User: How does a binder cover a patch of aliphatic and aromatic side chains while also satisfying the acidic groups and exposed backbone around it? That is the problem at this site on bacterial formate dehydrogenase subunit gamma.

Target: MTMQPASTEIASRTAAIIHELKGLEGPLLPILHGIQEEFGYVPQDALPVIAEALNISRAEVHGVVTFYHDYRSQPAGRHVLKLCQAEACQSMGSDAIAAKLKSMLGIGFHETTRDGSVTLEPVYCLGLCACSPSAMLDGEVIGRLDDEKLNEIVAEVRS

Starting 64-residue minibinder: GENEREIRILRIIRRILEILLRFIFEMYESGIHSKALERLFLALHRMHQYVDRRIDELEEEISQ

Co-folded model of the target and the binder:
């Protein structure tokens, strides 16, 4: 379980990231990426700091953060499981695998289990079609998913 | 009806905007960014928000 930092810590670390990146041309997305890299998610308390520093509205910052599923509003779980949802993988049965994983974990895409063990995300990758259905668990590719491999993945993230 | 046709058109526009916004996001991930690109990005987001809100309004009218 990852502890969330205090709001004063969020504000000060956000200001530091902004100071480092503010000189870039078009710094908004670089700053948001740095924030997520620093905290593992984009804290709500960071948004007003970014808006003020860049002289844009809080609504504009919030709109960008919520539009891109790449940004998390809460810390990721201890494990991140990415399931390939490319069109070629879907035709090879990844939809059925996705439905089973969601049922086994009790969550949907972009959600984290209640105990904080795993976050489930889609990924769109053309290089894994020969190994489909495929997933990535904490950066490690797992191909040719079947029921046995799904059971192993769930057991691993639950331990 | 007229609202259903408008919703279909707006959904196409929304999808085009989403594709453009994803493309710009990927450009940033590859290290391509500029002041002009950021201005375009924010303008496209404002357009997307408008289109999304308009679709919600029309869908609400149909359900009433």
């Amino acid at each position: 379980m990852t502890m969330q930092p205090a709001s004063t810590e969020i504000a000060s670390r956000t200001a530091a990231i902004i100071h480092e990146l503010k000189g870039l041309e078009g710094p908004l997305l670089p700053i948001l990426h740095g924030i997520q890299e620093e905290f593992g998610y984009v804290p709500q308390d960071a948004l007003p700091v970014i808006a003020e520093a860049l002289n844009i509205s809080r609504a504009e910052v919030h709109g960008v953060v919520t539009f891109y599923h790449d940004y998390r509003s809460q810390p990721a779980g201890r494990h991140v499981l990415k399931l390939c949802q490319a069109e070629a993988c879907q035709s090879m049965g990844s939809d059925a695998i996705a439905a089973k994983l969601k049922s086994m974990l009790g969550i949907g895409f972009h959600e984290t289990t209640r105990d904080g063990s795993v976050t489930l995300e889609p990924v769109y990758c053309l290089g894994l079609c020969a190994c489909s259905p495929s997933a990535m668990l904490d950066g490690e590719v797992i191909g040719r998913l079947d029921d046995e491999k799904l059971n192993e993945i769930v057991a691993e993230v639950r331990s | 009806g007229e609202n259903e046709r408008e919703i279909r058109i707006l959904r196409i526009i929304r999808r085009i905007l989403e594709i453009l916004l994803r493309f710009i996001f990927e450009m940033y991930e590859s290290g391509i960014h500029s002041k002009a690109l950021e201005r375009l990005f924010l303008a496209l987001h404002r357009m997307h928000q408008y289109v999304d809100r308009r679709i919600d309004e029309l869908e609400e009218e149909i359900s009433q």

Reply: Every structure and binding effect discussed here is computed, and none is an experimental measurement. The binder uses two helices joined by a loop. Its L21, F25, Y28, F41 and H45 cover the patch around target L29, V64, F67 and Y68. At the edges, its R22 and R46 form salt bridges with target D70 and E60, while its H33 and E38 hydrogen-bond to target backbone. Each round modifies the best design so far, called the template.

User: What does R22E+E29R do on helix 1?

Reply: The predicted effect is negative. Binder R22's salt bridge to target D70 is lost, and E22 only grazes target Y68. R29 forms a replacement bridge to D70, but moving the positive charge this way is apparently an unequal trade.

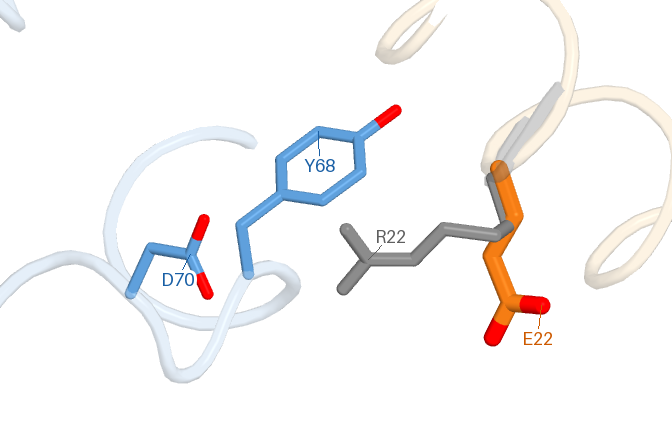
R22E near target Y68 and D70, with the old side chain gray, the new one orange and target residues blue. Dashes in these pictures mark polar contacts in a single prediction; the text counts only contacts that most of the models share.

User: And L21V+F41G+L42Y, across both helices?

Reply: It comes out far behind in the prediction, with no reliable placement on the target. Glycine removes the ring that lies against target L29, V64 and Y68, valine shortens a neighbor of target F67, and tyrosine adds bulk. Any of these could spoil the fit.

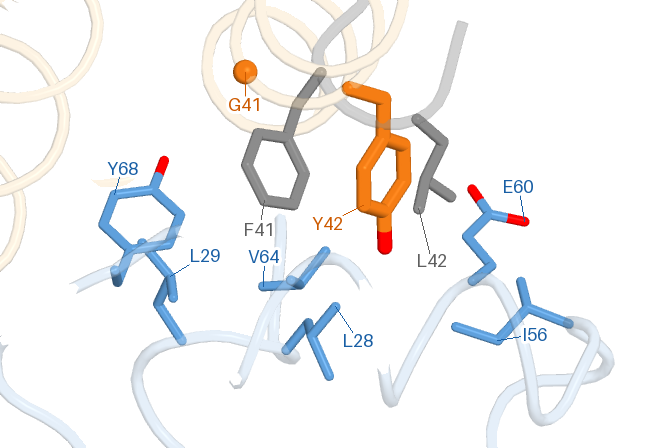
L42Y and F41G among target L28, L29, I56, E60, V64 and Y68.

User: What about K35S, early in helix 2?

Reply: Predicted binding is essentially unchanged. Serine hydrogen-bonds to target E25, which lysine only brushes, and binder H45 gains a hydrogen bond to target Y68, while binder H33 loses contact with target L24. The starting design remains the template.

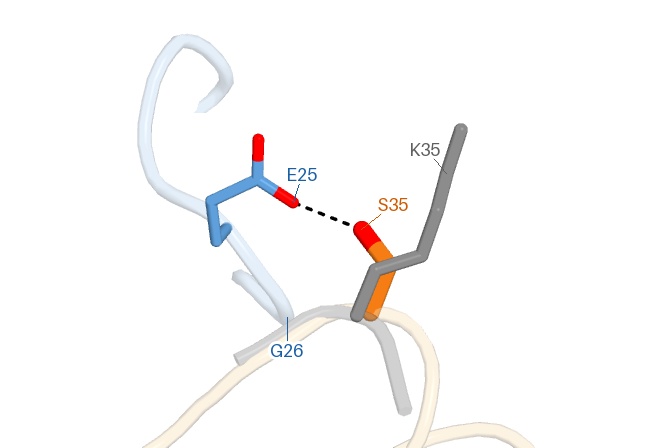
K35S beside target E25 and G26.

User: How does E18L+L21Y+F41W fare?

Reply: It underperforms badly in silico, and its bound position is uncertain. In the template, E18 and L21 rest against target F67, and F41 against target L29, V64 and Y68. Two larger side chains may crowd this area, though their effects cannot be separated from that of E18L.

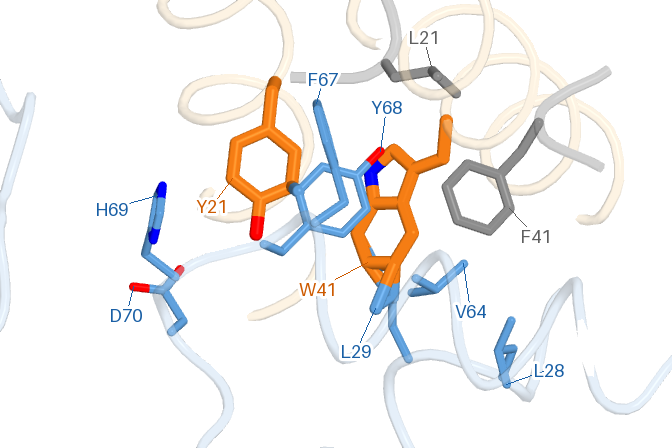
F41W and L21Y near target L29, V64, F67 and Y68.

User: What happens with F25M alone, on helix 1?

Reply: It is predicted to weaken binding sharply, leaving no convincing complex. Binder F25 sits among target L29, Y68, D70 and Y71. Methionine is also hydrophobic, but its flexible chain probably cannot replace a broad, flat ring beside two tyrosines.

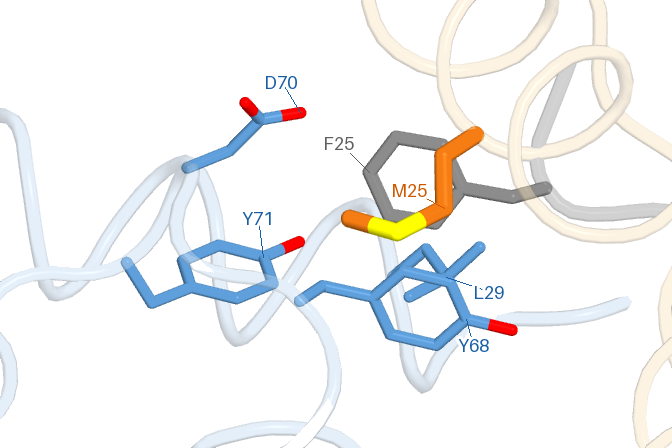
F25M with target L29, Y68, D70 and Y71.

User: And E29N+S34H+F41T?

Reply: It comes out level in the prediction, so the template stays. N29 gains a hydrogen bond to target H33, loop residue 34 remains peripheral, and T41 keeps only a faint contact with target Y68. In this combination, the ring at 41 appears dispensable.

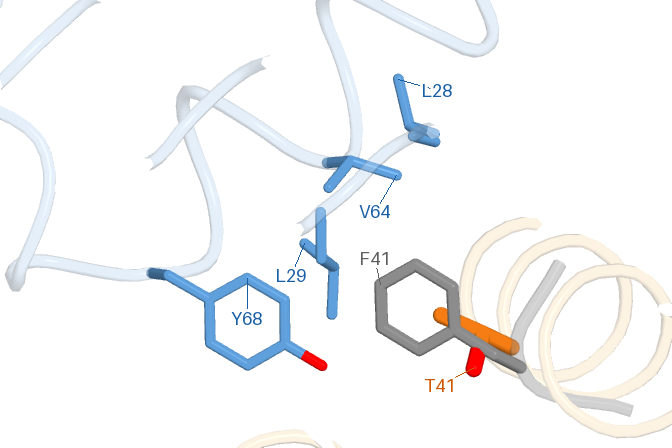
F41T facing target L28, L29, V64 and Y68.

User: What does E29K+H33M do?

Reply: The predicted effect is positive, and this becomes the template. K29 lies loosely near target D70, where a positive charge plausibly suits better than glutamate. In the loop, M33 gives up histidine's contact with target L24 and its hydrogen bond to the backbone of target E25. Binder H45 gains a hydrogen bond to target Y68, but so it does in the neutral K35S round, so the contacts do not clearly explain the gain.

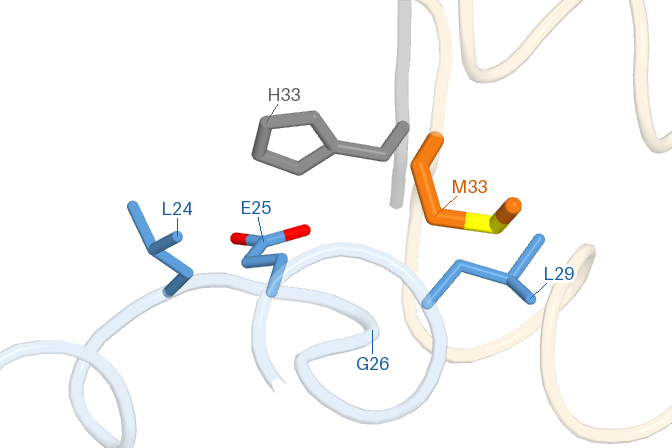
H33M near target L24, E25, G26 and L29.

User: How about L21F+R22S?

Reply: It falls far behind in the prediction, without a dependable binding arrangement. Serine cannot keep the salt bridge to target D70, and phenylalanine may be too bulky where leucine meets target F67. Either could be responsible.

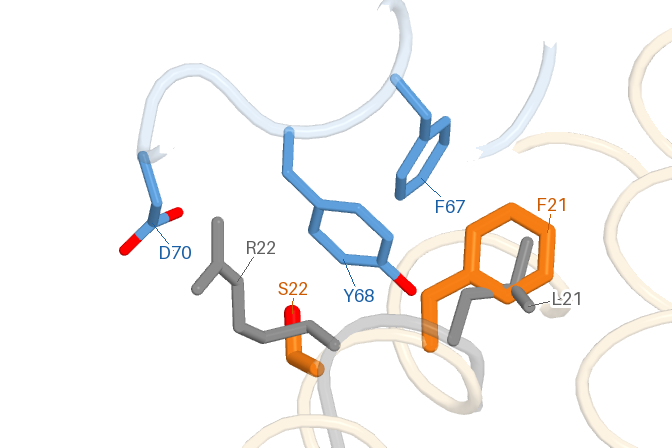
L21F and R22S laid onto the earlier design's pose, beside target F67, Y68 and D70.

User: What if M33H puts histidine back in the loop?

Reply: That underperforms in silico, although histidine regains its contact with target L24 and its bond to the backbone of target E25. This isolates methionine as the preferred residue, and it stays. Perhaps the hydrogen bond does not repay the cost of stripping water from histidine.

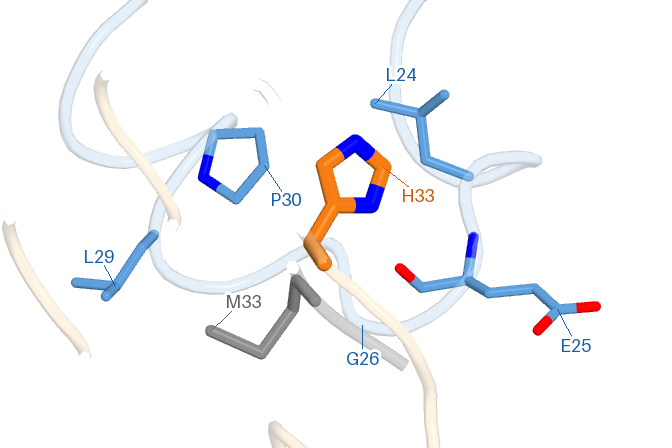
M33H beside target L24, E25, G26, L29 and P30.

User: And E18V+L42F+H48F?

Reply: The predicted effect is strongly negative. V18 and F48 still meet target F67, and F42 presses against target L28, I56 and E60, which leucine only skims. However, binder F41 loses target L29, and binder H45 loses target V64 and its hydrogen bond to target Y68. Added bulk may be levering helix 2 away from the patch.

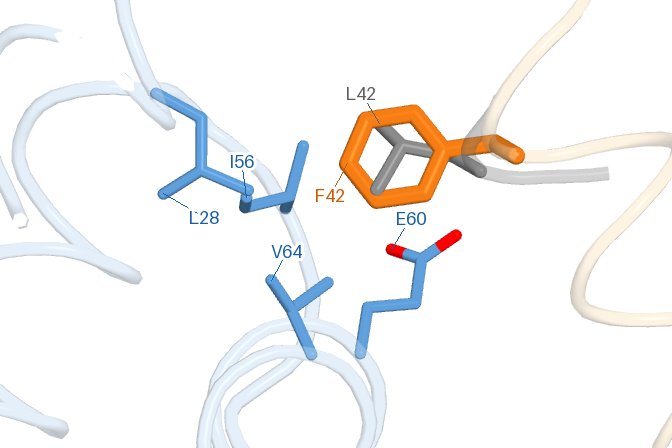
L42F among target L28, I56, E60 and V64.

User: What comes of Y28I+H45F+H48W?

Reply: It ties with the template in silico and is not kept. I28 still covers target L29 and P30, F45 lies against target G63, V64 and F67, and W48 stays on F67. The hydrogen bonds from binder Y28 and H45 disappear, binder F25 loses target L29, and binder E26 nears the like-charged target D70. Extra hydrophobic surface may offset those costs.

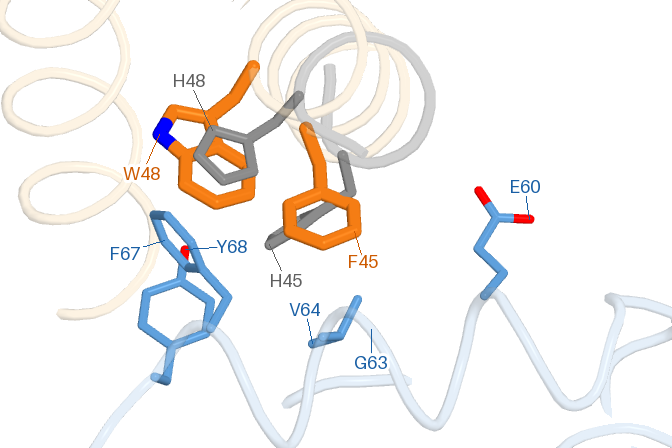
H45F and H48W near target G63, V64, F67 and Y68.

User: How does F25L compare?

Reply: It is predicted to weaken binding greatly, and no trustworthy complex emerges. Like methionine, leucine keeps the hydrophobic character without the ring, which suggests that the space beside target Y68 and Y71 needs aromatic size and shape.

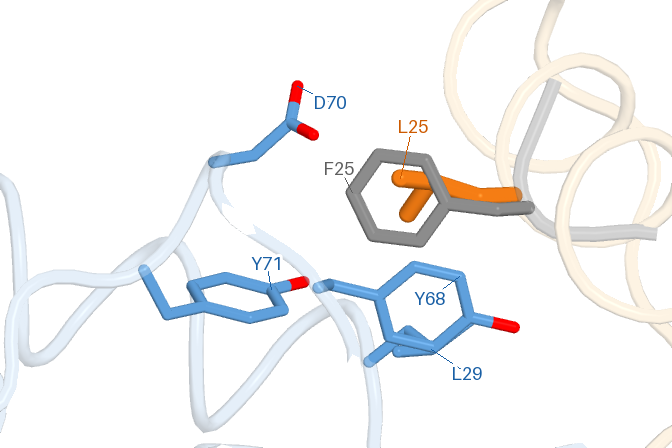
F25L among target L29, Y68, D70 and Y71.

User: What about E38Q+H48Y+D56E, all on helix 2?

Reply: It comes out behind in the prediction. Q38 keeps the hydrogen bond to the backbone of target L28, Y48 still meets target F67, and binder position 56 makes no lasting contact either way. These similar contacts leave the decline unexplained.

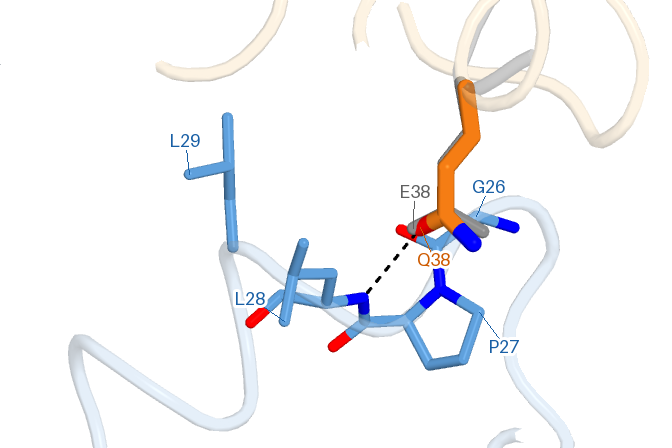
E38Q beside target G26, P27, L28 and L29.

User: And E38M+L42H?

Reply: This pair underperforms severely in silico, with no settled position on the target. Methionine lacks the oxygens that let glutamate accept a hydrogen bond from the backbone of target L28, while histidine brings polarity near target I56 and V64. Both are plausible penalties.

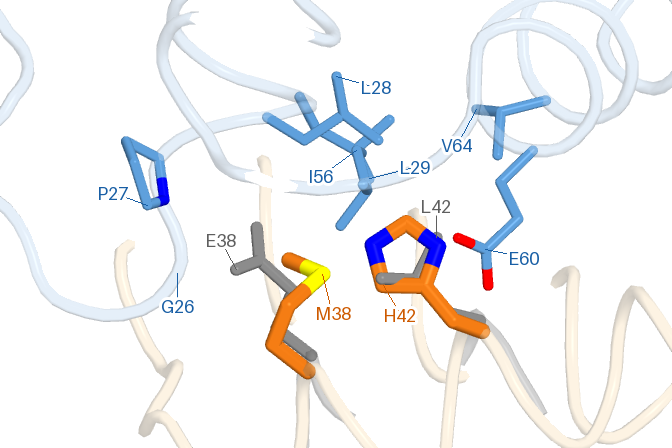
E38M and L42H near target G26, L28, I56, E60 and V64.

User: What does F25L+S34N+R46A give?

Reply: A large negative predicted effect, again without a credible complex. Alanine removes the charge that pairs with target E60, but F25L alone already gives a similar result, so this round says little about the other two substitutions.

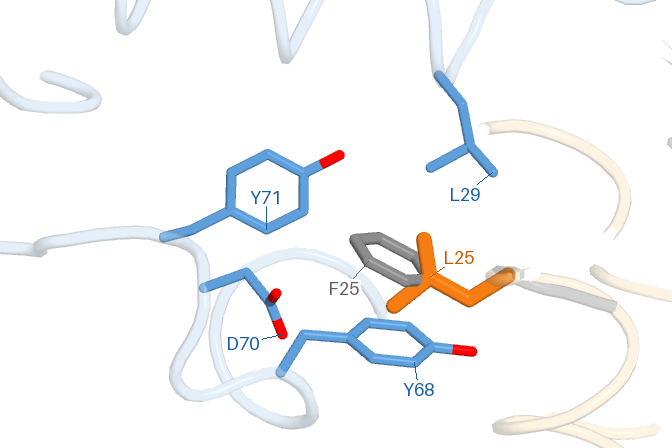
F25L laid onto the earlier design's pose, with target L29, Y68, D70 and Y71.

User: How about F25W+E38Y+F41W?

Reply: It is predicted to weaken binding. W25 keeps phenylalanine's neighbors, consistent with a preference for rings there, and W41 adds a hydrogen bond to target Y68. Yet Y38 loses the bond to the backbone of target L28, and binder R22 loses its salt bridge to target D70. Those polar losses may outweigh the added packing.

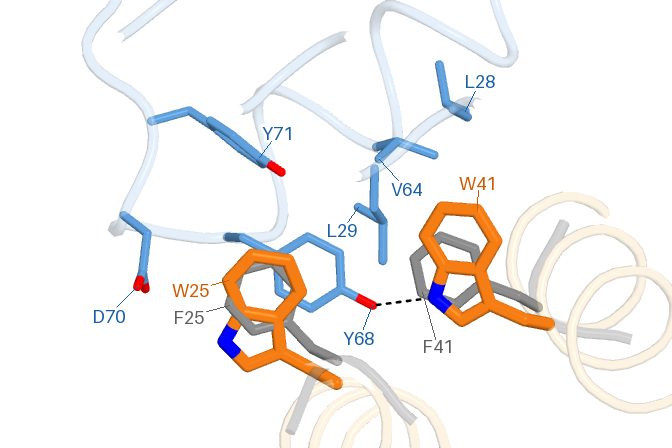
F25W and F41W among target L28, L29, V64, Y68, D70 and Y71.

User: And F41M by itself?

Reply: It outperforms the template in silico and is carried forward. M41 keeps target L29 but gives up phenylalanine's packing with target V64 and Y68, and binder H45 loses its hydrogen bond to Y68. The contacts do not account for the gain, though a flexible side chain may fit here with less strain.

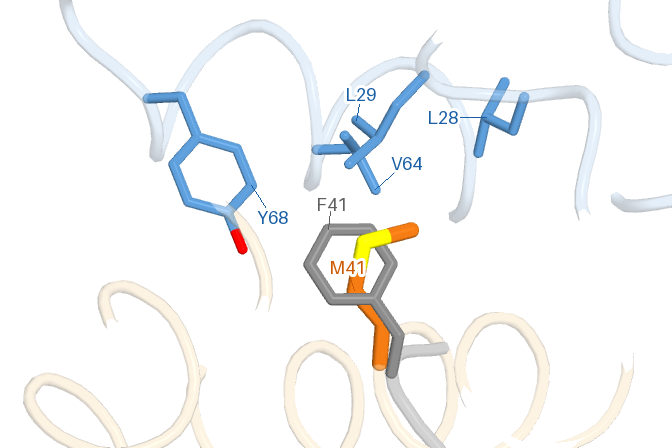
F41M facing target L28, L29, V64 and Y68.

User: What does L21M+R22N+K35N do?

Reply: It comes out ahead in the prediction and becomes the template. M21 preserves leucine's contact with target F67 and its backbone hydrogen bond to target Y68. N22 rests against F67, and binder K29 takes over the salt bridge to target D70. Where lysine makes only glancing contact, N35 hydrogen-bonds to target E25 and the backbone of target G26. Binder H45 regains its bond to Y68, while binder H48 leaves F67. No single substitution can be credited.

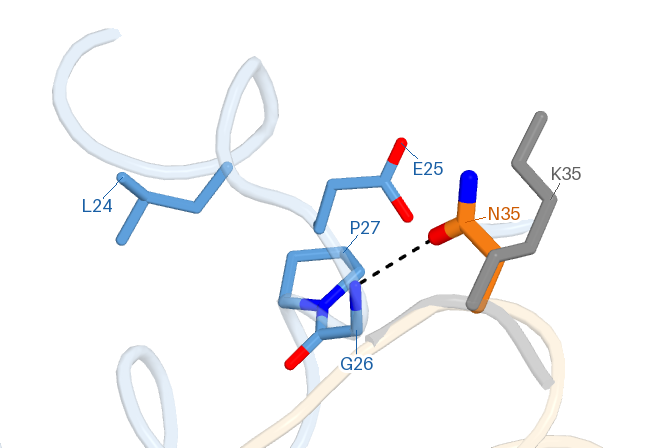
K35N beside target L24, E25, G26 and P27.

User: Which design is best overall?

Reply: The one carrying L21M+R22N+E29K+H33M+K35N+F41M. It comes out far ahead of the start in the prediction, with a confidently modelled interface.

Its sequence: GENEREIRILRIIRRILEILMNFIFEMYKSGIMSNALERLMLALHRMHQYVDRRIDELEEEISQ

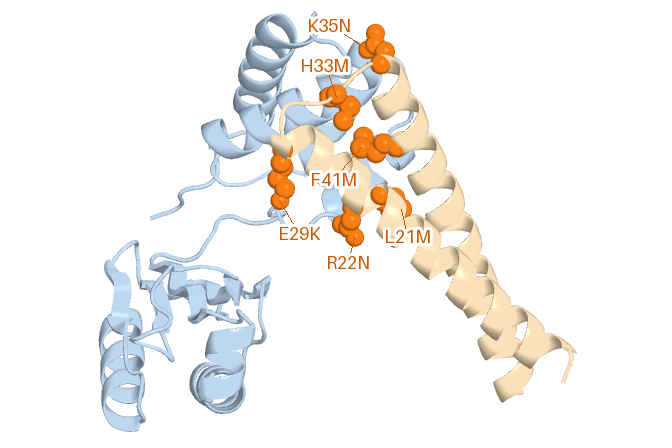
The whole final complex, with the target pale blue, the binder pale orange and side chains that differ from the start as orange spheres.

User: So what does this target want from a binder?

Reply: The predictions most clearly favor an aromatic ring at binder position 25, with phenylalanine set among target L29, Y68 and Y71. Around it they favor moderate hydrophobic bulk: methionine at 41 against target L29, leucine or methionine at 21 against target F67, and leucine at 42 near target I56. In the loop, they prefer methionine to histidine at 33. Binder Y28 and H45 combine packing with hydrogen bonds, though both appear replaceable.

At the rim, the favored design places a hydrogen-bond acceptor, E38, at the backbone of target L28, and a small amide, N35, at target E25 and G26. Its K29 and R46 supply positive charges for target D70 and E60.

The predictions argue against leucine or methionine at 25. Less certainly, because these substitutions come in groups, they also disfavor rings at 21 or 42 and losing the hydrogen bond at 38.